# Walking through an antibody interface with a Uup C-terminal domain protein

The antibody Fv in this study covered a largely helical surface, where acidic side chains lay among tyrosines and other hydrophobic residues. That surface belonged to an ABC transporter Uup C-terminal domain-containing protein from an Anaerolineae bacterium. All structures and effects of sequence changes were computed predictions, not measurements.

Target sequence: MSDDLTQAQLYQKLVLAYEELDKKIDALMESVGGHTENMSPRDVQLYRQLAGERDELYNQIKEIEAGWLNDEQ

Starting antibody: VH: QVQLKESGPGLVAPSQSLSITCTVSGFPLIFLDVHWVRQPPGKGLEWLGIIKLAGYKKYDSALMSRLSISKDNSKSQVFLKMNSLQSTDTAMYYCASGRLGSMELPQYWGQGTLVTVSA VL: DVLMTQTPLSLPVSLGDQASISCRSSQILLELYGEDSLEWYLQKPGQSPKLLIYKISNRFSGVPDRFSGSGSGTDFTLKISGVEAEDLGVYYCFQSAFAYYTFGGGTQLEIK

Modelled complex:
Amino acid sequence: MSDDLTQAQLYQKLVLAYEELDKKIDALMESVGGHTENMSPRDVQLYRQLAGERDELYNQIKEIEAGWLNDEQ
Amino acid sequence: QVQLKESGPGLVAPSQSLSITCTVSGFPLIFLDVHWVRQPPGKGLEWLGIIKLAGYKKYDSALMSRLSISKDNSKSQVFLKMNSLQSTDTAMYYCASGRLGSMELPQYWGQGTLVTVSA
Amino acid sequence: DVLMTQTPLSLPVSLGDQASISCRSSQILLELYGEDSLEWYLQKPGQSPKLLIYKISNRFSGVPDRFSGSGSGTDFTLKISGVEAEDLGVYYCFQSAFAYYTFGGGTQLEIK
């Protein structure tokens, strides 16, 4: 699959996945009333998992952008 | 370089709706997150909301029932709508963007547009 | 919502002094986003805000070495070593750790 995608198509997929993780993190915070003190140990573990996955997508997104932005200077 | 410019109505009557347009130039909007921030005269900054690259929107929880953010990538424009205006909505309104490849934070700011809510 | 409380509200200093501005969050900012979640902005009179510090302690491009940020948990500090006249304005902390981003109330730096 990655071998068949253009950089633009891969970028779009990564950004959509990133925003889906954003939505999941926001939903978790809403489920605890927006207050971190209400998070159970399981909620904190889920939050860290989702945030870690989002960070991995962020790094991939930024790697692609860095290749494009070198031509903007 | 990303440039943003707000365009709003200036003076608006209470109970009416506010519409402000943020025009983005110097970089494609499809690669940008755009924030809305306001500042009442003589007071601090208040974050209103964001529209993200793929269209995910977040709003300040206290204002979300009155706010709507949208964009038109082909026109390079982001729109803020706020309903049920009161005098406390008088403020300088800014749009601000994170640069592609750097951060999602409000990094580049427009000059702002003053909106006065008065009878 | 996360509340960001800044102190002091007004900070008069002499040129060359060190200035220290505090920002306190109403909730612990989670460590994974600690560096990403707390920023400092300067708004000079008549201007739009400008980013100074991101991720608690990283200076944005072009920001002088005299600006430094630190903190963790709920307590964050901006320090300015050797205040210059161009540093006048209102400093805001900003949290981006959670869904609803929040500015602090501001601290006005005044030269005396």

The prefixes H: and L: mark the antibody's heavy and light chains, and unprefixed residues belong to the target. Numbering is sequential along each chain. Each candidate was made from, and compared with, the best design so far, called the baseline.

## Candidate 1: H:F31L, H:E104D, L:A99G

H:F31 rested against Y11 and W68, H:E104 hydrogen-bonded to Y18, and L:A99 touched D26. With all three shortened, the candidate ranked far worse. It could not be placed reliably on the target. Lost packing was a plausible cause, though no single replacement could be blamed.

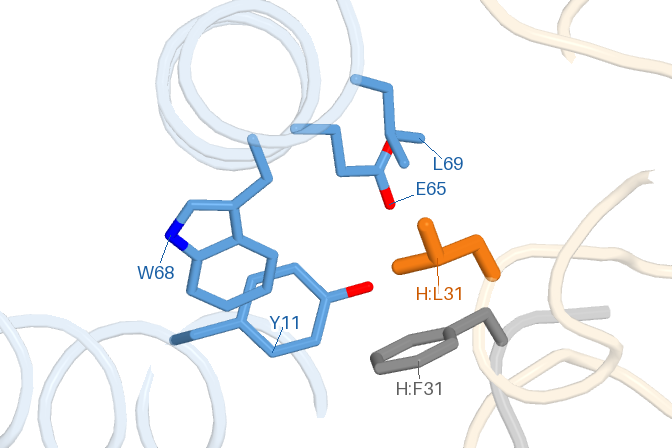
H:F31L is shown with the old side chain gray, the new one orange, and target residues Y11, E65, W68 and L69 blue. The close-ups each come from a single predicted structure, whose polar contacts are dashed; the text follows the consensus of the predictions, so the two can differ.

## Candidate 2: H:S102L

H:S102, in CDR-H3, made a backbone hydrogen bond with Y58. Computed binding went up with leucine, and the replacement was kept.

H:L102 lay against Y18, Y58 and I61 and made backbone hydrogen bonds with K62 and E65. Nearby, H:L100 reached W68, and H:E104 traded Y18 for a salt bridge with K62. Covering hydrophobic surface probably helped, along with the loop's rearranged contacts.

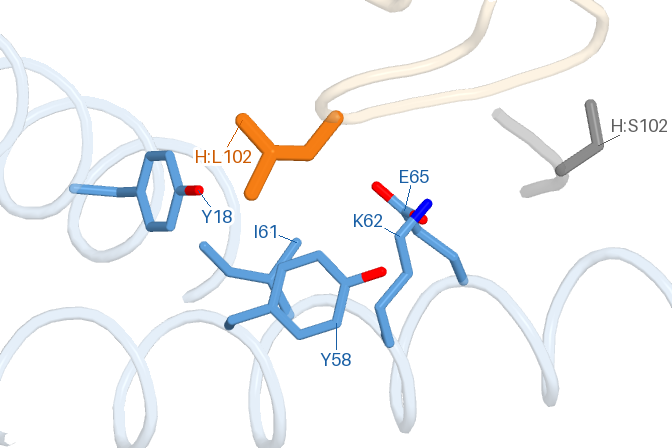
H:S102L is shown with Y18, Y58 and I61, the old binder overlaid on the new pose.

## Candidate 3: H:F31Y, H:K52Q, L:A99I

H:F31 contacted Y11 and W68, H:K52 in CDR-H2 formed a salt bridge with D22, and L:A99 in CDR-L3 met D26. This combination was predicted to bind better and became the baseline.

H:Y31 kept both aromatic partners, H:Q52 hydrogen-bonded to D22 while touching E19, and L:I99 added M29. The extra packing may have outweighed the lost salt bridge, but the credit could not be divided.

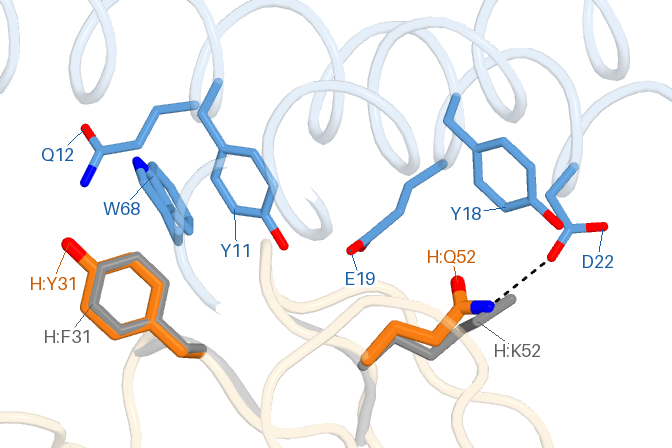
H:F31Y and H:K52Q appear beside Y11, W68, E19 and D22.

## Candidate 4: H:Y31I, H:Y56R, L:L32H

H:Y31 sat against Y11 and W68. H:Y56 stretched along E19, D22, K23 and D26, hydrogen-bonding to D26, while L:L32 only grazed the helix around A51. The candidate scored far below the baseline.

H:R56 formed salt bridges with D22 and D26, and L:H32 met A51 and D55. However, H:I31 hardly reached W68, and neighbouring CDR-H2 contacts with L16 and E19 disappeared. Complementary charge apparently could not make up for a poorer fit.

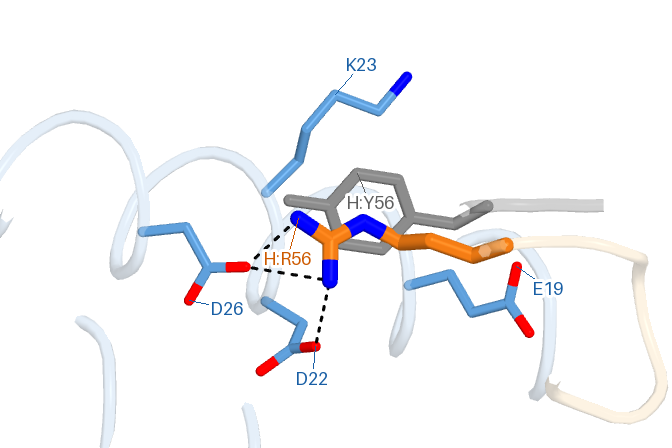
H:Y56R is drawn with E19, D22, K23 and D26.

## Candidate 5: H:Y31F, H:K58R, L:Y33S

H:Y31 touched Y11 and W68, H:K58 paired with D22 and D26, and L:Y33 leaned on D55. The calculation strongly disfavored these replacements and gave no dependable pose. Even the conservative ones changed hydrogen-bonding options, but the cause remained unresolved.

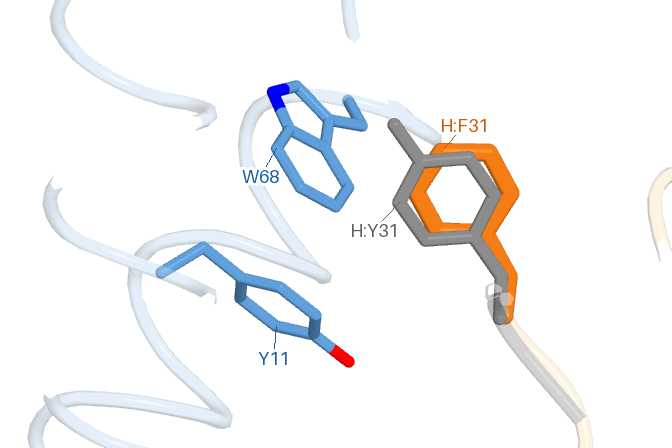
H:Y31F is shown near Y11 and W68, the variant overlaid on the earlier pose.

## Candidate 6: H:Y31V, H:Y56F, L:Y100N

Three tyrosines were replaced: H:Y31 beside Y11 and W68, H:Y56 hydrogen-bonded to D26, and L:Y100 hydrogen-bonded to E30. Computed binding went down sharply, and the antibody's position became uncertain. Losing an aromatic contact and two hydroxyl groups suited to acidic partners may have contributed.

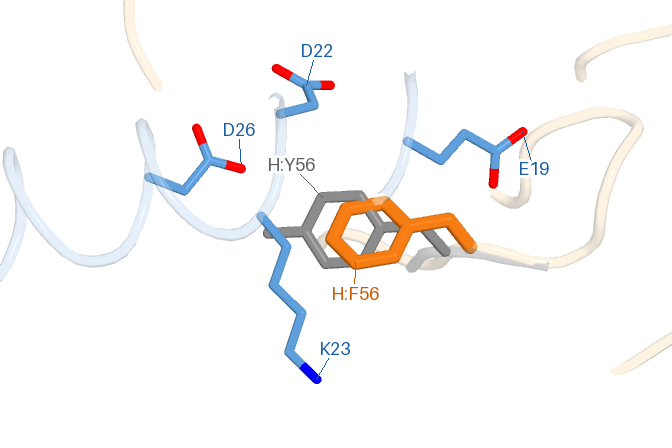
H:Y56F appears with E19, D22, K23 and D26, the variant superposed on the earlier pose.

## Candidate 7: H:G101V, L:Y33N, L:Y100F

H:G101 lay loosely near Y11, K62 and E65, L:Y33 touched D55, and L:Y100 hydrogen-bonded to E30. The candidate ranked far worse.

H:V101 gained a backbone hydrogen bond with Y58, but H:L102 lost its Y18 packing and its bond with K62. L:F100 could not hydrogen-bond to E30, and L:N33 made little contact. A branched residue may have distorted CDR-H3, compounding the light-chain losses.

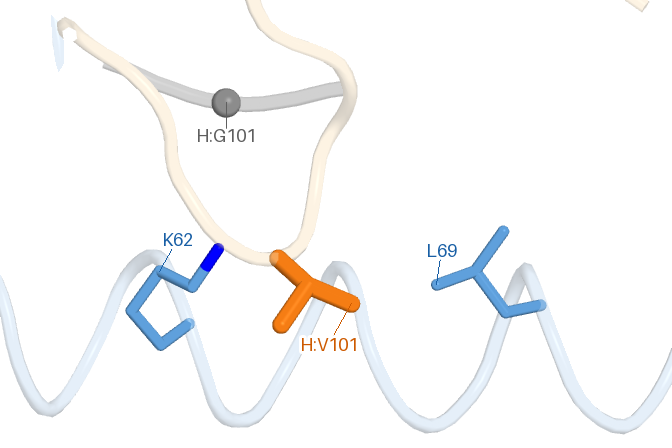
H:G101V is shown with K62 and L69, the old binder overlaid on the new pose.

## Candidate 8: H:L100Y, H:L102M, H:E104W, L:Y33T

H:L100 contacted E65 and W68, H:L102 covered Y18 and I61, H:E104 paired with K62, and L:Y33 met D55. The result was predicted to bind worse.

Although H:Y100 added L69, the other new residues made faint contact or none. Giving up the leucine packing and the salt bridge probably cost more than the tyrosine supplied.

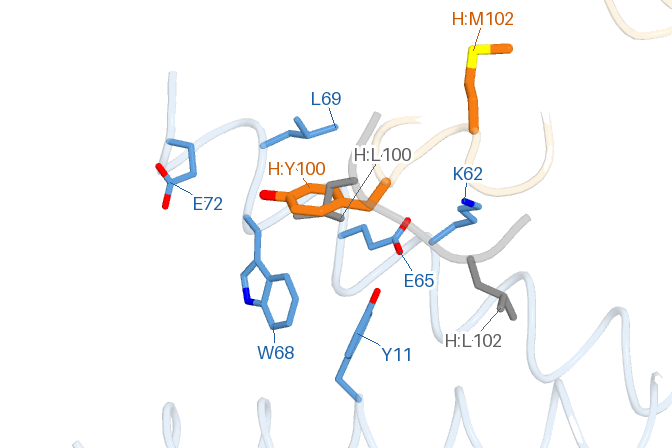
H:L102M and H:L100Y appear with K62, E65, W68 and L69, the old binder superposed on the new pose.

## Candidate 9: L:Y33N

L:Y33, in CDR-L1, rested against D55. With asparagine there, the candidate ranked about the same, and the baseline was retained. L:N33 only brushed D55, suggesting that the ring contributed little and that candidate 7 had suffered mainly from its other replacements.

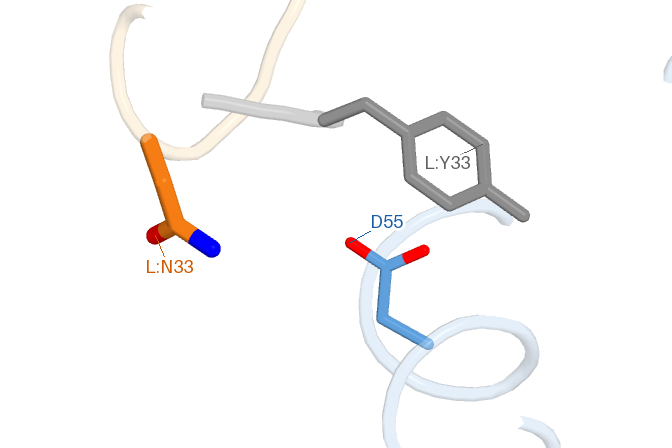
L:Y33N is drawn beside D55, the old binder overlaid on the new pose.

## Candidate 10: H:A54R, L:L30M, L:Y33K

H:A54 fitted against L16 and E19, with a backbone hydrogen bond to E19. L:L30 touched T36 and Y47, and L:Y33 touched D55. The candidate scored far below the baseline, without a trustworthy pose. Arginine may have been too bulky for the alanine's site, though it was not tested alone.

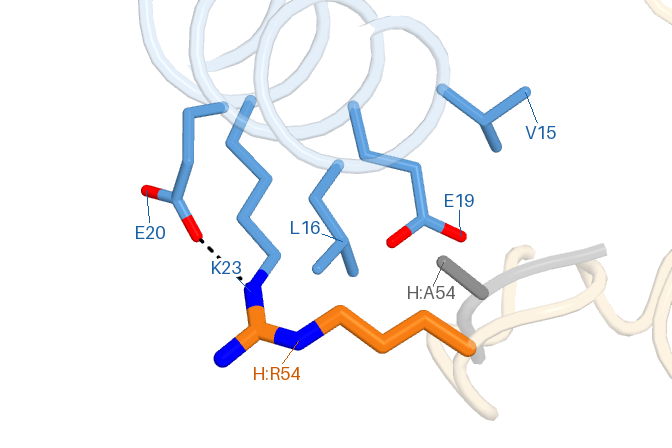
H:A54R is shown among V15, L16, E19, E20 and K23.

## Candidate 11: H:L53I, H:G101S, H:M103G, L:L32F

H:L53 contacted Y11 and V15, and H:M103 contacted Y18. H:G101 and L:L32 had only glancing contacts, around E65 and A51 respectively. The calculation favored this set, and all four replacements entered the baseline.

The pose shifted. L:F32 settled against T36, M39, V44 and Y47, a largely hydrophobic patch suited to its ring, and H:S101 hydrogen-bonded with Y58 and E65. H:I53 kept the leucine's partners, while H:G103 made little contact. H:L100 moved onto Y18, Y58 and I61 as H:L102 left Y18. The new packing plausibly helped, but no replacement was isolated.

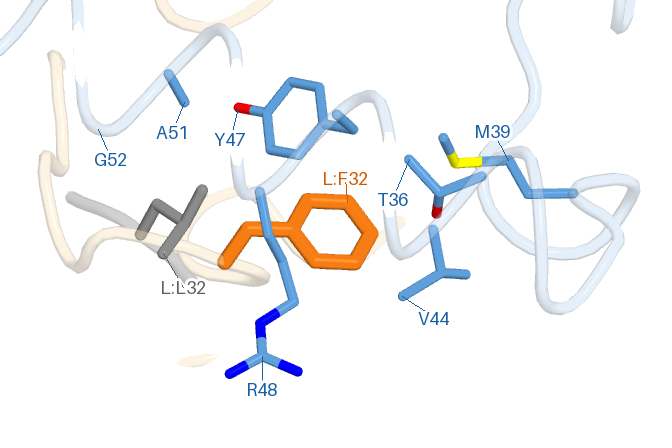
L:L32F appears with T36, M39, V44, Y47 and A51.

## Candidate 12: H:Q52H, H:A54N, H:E104V, L:Y33R

H:Q52 hydrogen-bonded to D22, H:A54 touched L16 and E19, H:E104 again bonded to Y18, and L:Y33 skimmed A51 and D55. Computed binding went down steeply.

The bonds to D22 and Y18 and the L16 contact vanished, and L:R33 found no lasting partner. H:G55 and H:Y56 also lost backbone hydrogen bonds with E19, suggesting that CDR-H2 had been partly unseated.

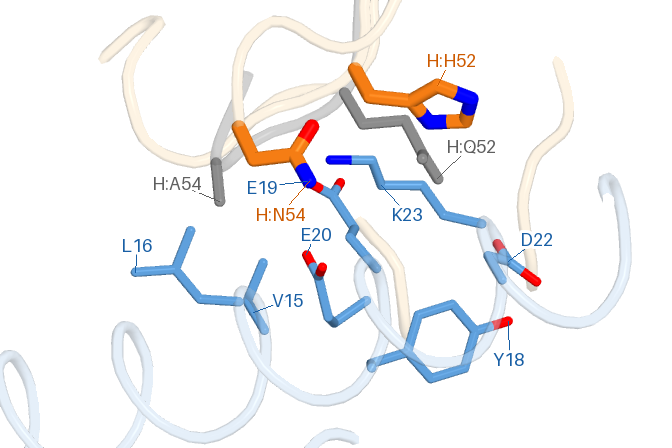
H:A54N and H:Q52H are drawn with L16, E19 and D22.

## Candidate 13: H:S101G, H:E104G, L:Y33G

H:S101 hydrogen-bonded with Y58 and E65, H:E104 with Y18, and L:Y33 lay loosely by A51 and D55. Three glycines left computed binding essentially unchanged, so the baseline stayed.

H:G101 preserved the backbone bonds, H:G104 lost Y18, and L:G33 remained peripheral. These side chains seemed dispensable, although removing the repulsion between H:E104 and D22 could have masked a loss.

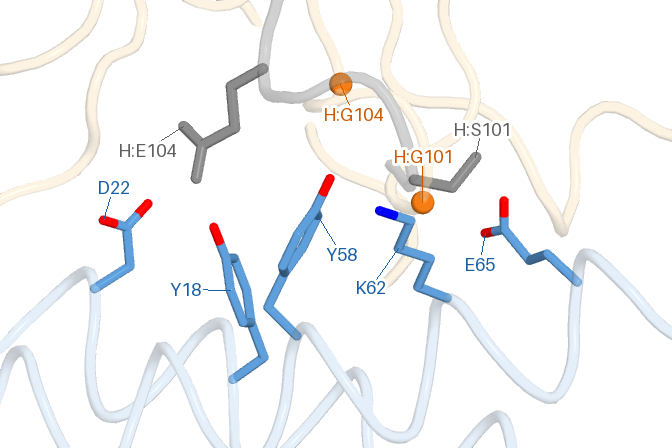
H:S101G and H:E104G appear with Y18, D22, Y58 and E65.

## Candidate 14: H:S101I

H:S101 made backbone hydrogen bonds with Y58 and E65 and a side-chain bond to E65. Isoleucine alone ranked worse.

Those bonds disappeared, as did the bonds from H:L100 to E65 and H:E104 to Y18, although H:R99 gained a salt bridge with E72. Because glycine had been tolerated, branched bulk was a likelier cause than the missing hydroxyl.

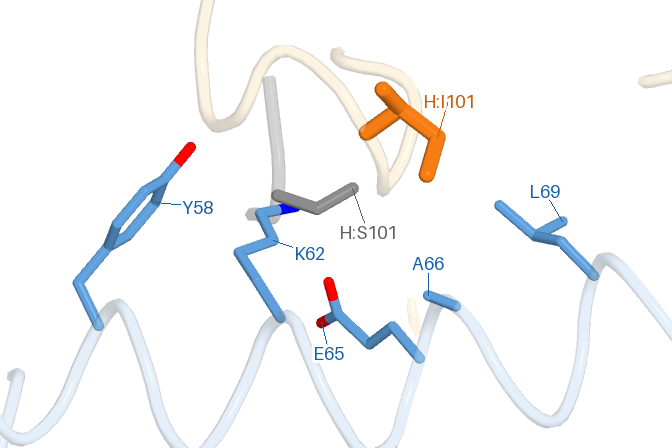
H:S101I is shown near Y58, K62, E65 and A66.

## Candidate 15: H:I53Y, H:R99L, H:L100Y, L:F32Y

H:I53 touched Y11 and V15, H:R99 formed a salt bridge with E65, H:L100 covered Y18, Y58 and I61, and L:F32 occupied the M39 patch. The candidate was predicted to bind far worse. No reliable arrangement emerged, perhaps because three tyrosines crowded hydrophobic sites while a charge pair was removed.

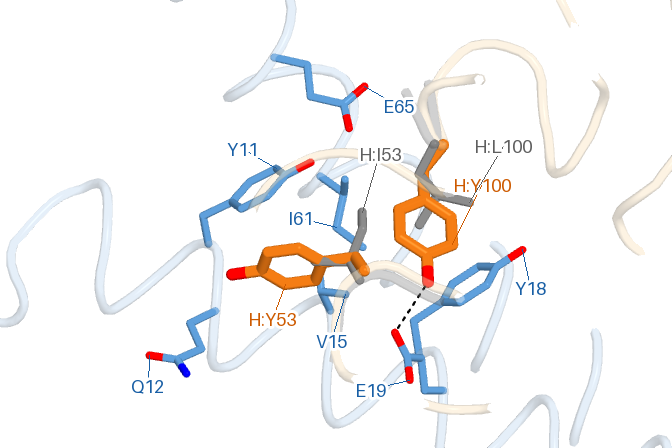
H:L100Y and H:I53Y are drawn with Y11, V15, Y18 and I61.

## Candidate 16: H:K58E, H:S101R, L:Y100F

H:K58 paired with D22 and D26, H:S101 bonded with Y58 and E65, and L:Y100 with E30. This set was heavily disfavored by the calculation, and its pose was unresolved. Glutamate facing two aspartates suggested repulsion, though arginine's bulk and the lost tyrosine hydroxyl could also have mattered.

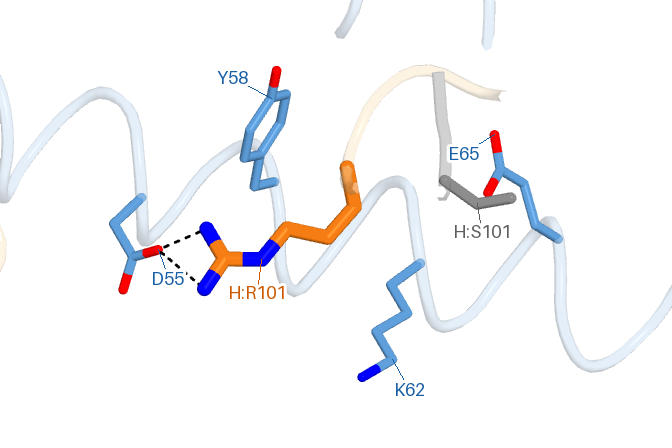
H:S101R appears beside D55, Y58, K62 and E65.

## Candidate 17: H:Y31M, H:A54E, H:Y56K, L:Y33R

H:Y31 contacted Y11, W68 and L69, H:A54 and H:Y56 lined the helix from L16 to D26, and L:Y33 grazed A51 and D55. The candidate scored far below the baseline and lacked a credible placement. Possible causes included losing two well-packed rings and putting an acid beside E19.

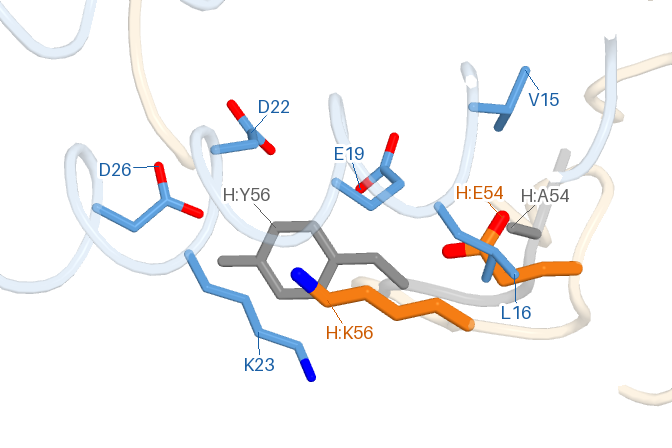
H:Y56K and H:A54E are shown with L16, E19, D22 and D26.

## Candidate 18: L:F32Q, L:Y33N, L:I56V, L:Y100P

L:F32 covered the M39 patch and L:Y100 hydrogen-bonded to E30, whereas L:Y33 made slight contact and L:I56 had no regular partner. The candidate ranked far worse, with a pose too uncertain to interpret. Removing the two engaged aromatic residues was the likeliest explanation, and proline may also have reshaped CDR-L3.

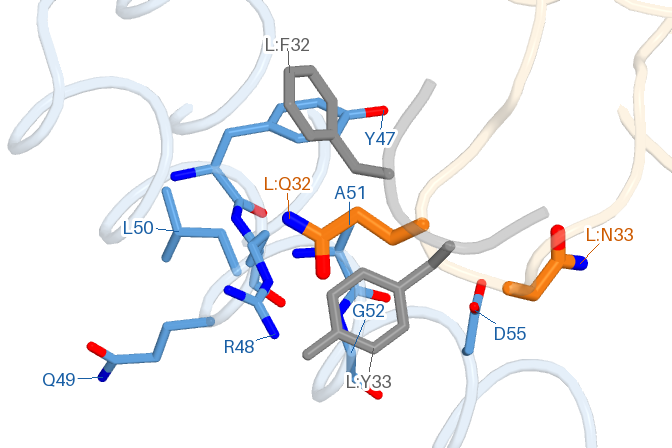
L:F32Q and L:Y33N appear with Y47, A51 and D55, the variant overlaid on the earlier pose.

## The resulting design

Candidate 11 was the best overall and was predicted to bind far better than the starting antibody. It carried H:F31Y, H:K52Q, H:L53I, H:G101S, H:S102L, H:M103G, L:L32F and L:A99I.

Final sequences: VH: QVQLKESGPGLVAPSQSLSITCTVSGFPLIYLDVHWVRQPPGKGLEWLGIIQIAGYKKYDSALMSRLSISKDNSKSQVFLKMNSLQSTDTAMYYCASGRLSLGELPQYWGQGTLVTVSA VL: DVLMTQTPLSLPVSLGDQASISCRSSQILLEFYGEDSLEWYLQKPGQSPKLLIYKISNRFSGVPDRFSGSGSGTDFTLKISGVEAEDLGVYYCFQSAFIYYTFGGGTQLEIK

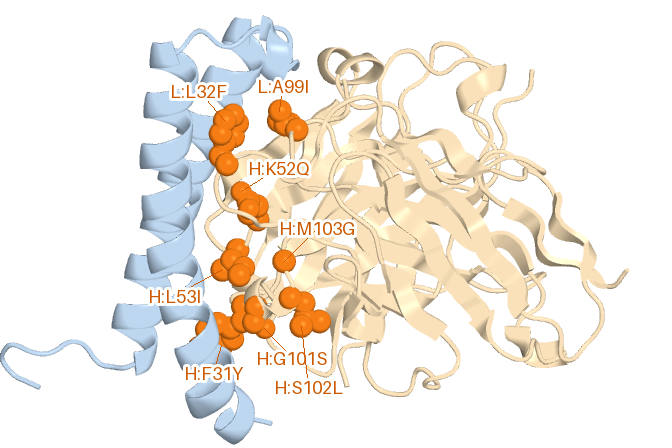
The final complex shows the target pale blue, the binder pale orange, and side chains changed from the start as orange spheres.

## What this target wants from a binder

The predictions favored hydrophobic cover at several sites: an aromatic H:Y31 against Y11 and W68, an aliphatic H:I53 against Y11 and V15, and L:F32 against M39, V44 and Y47. They also favored a CDR-H3 leucine over Y18, Y58 and I61, first H:L102 and finally H:L100.

Around the acidic residues, the favored design offered hydrogen-bond donors and positive charges. H:Q52, H:Y56 and H:K58 met D22 and D26, L:Y100 met E30, and H:R99 met E65. Small residues at H:54 and H:101 appeared to leave room for backbone hydrogen bonds, while the side chains at L:33 and probably H:104 mattered less.

The predictions argued against bulk at H:101. Less certainly, since these replacements came in groups, they also disfavored enlarging H:A54, reversing the charge at H:58, giving up the ring at H:31 or L:32, and replacing the tyrosines at H:56 and L:100.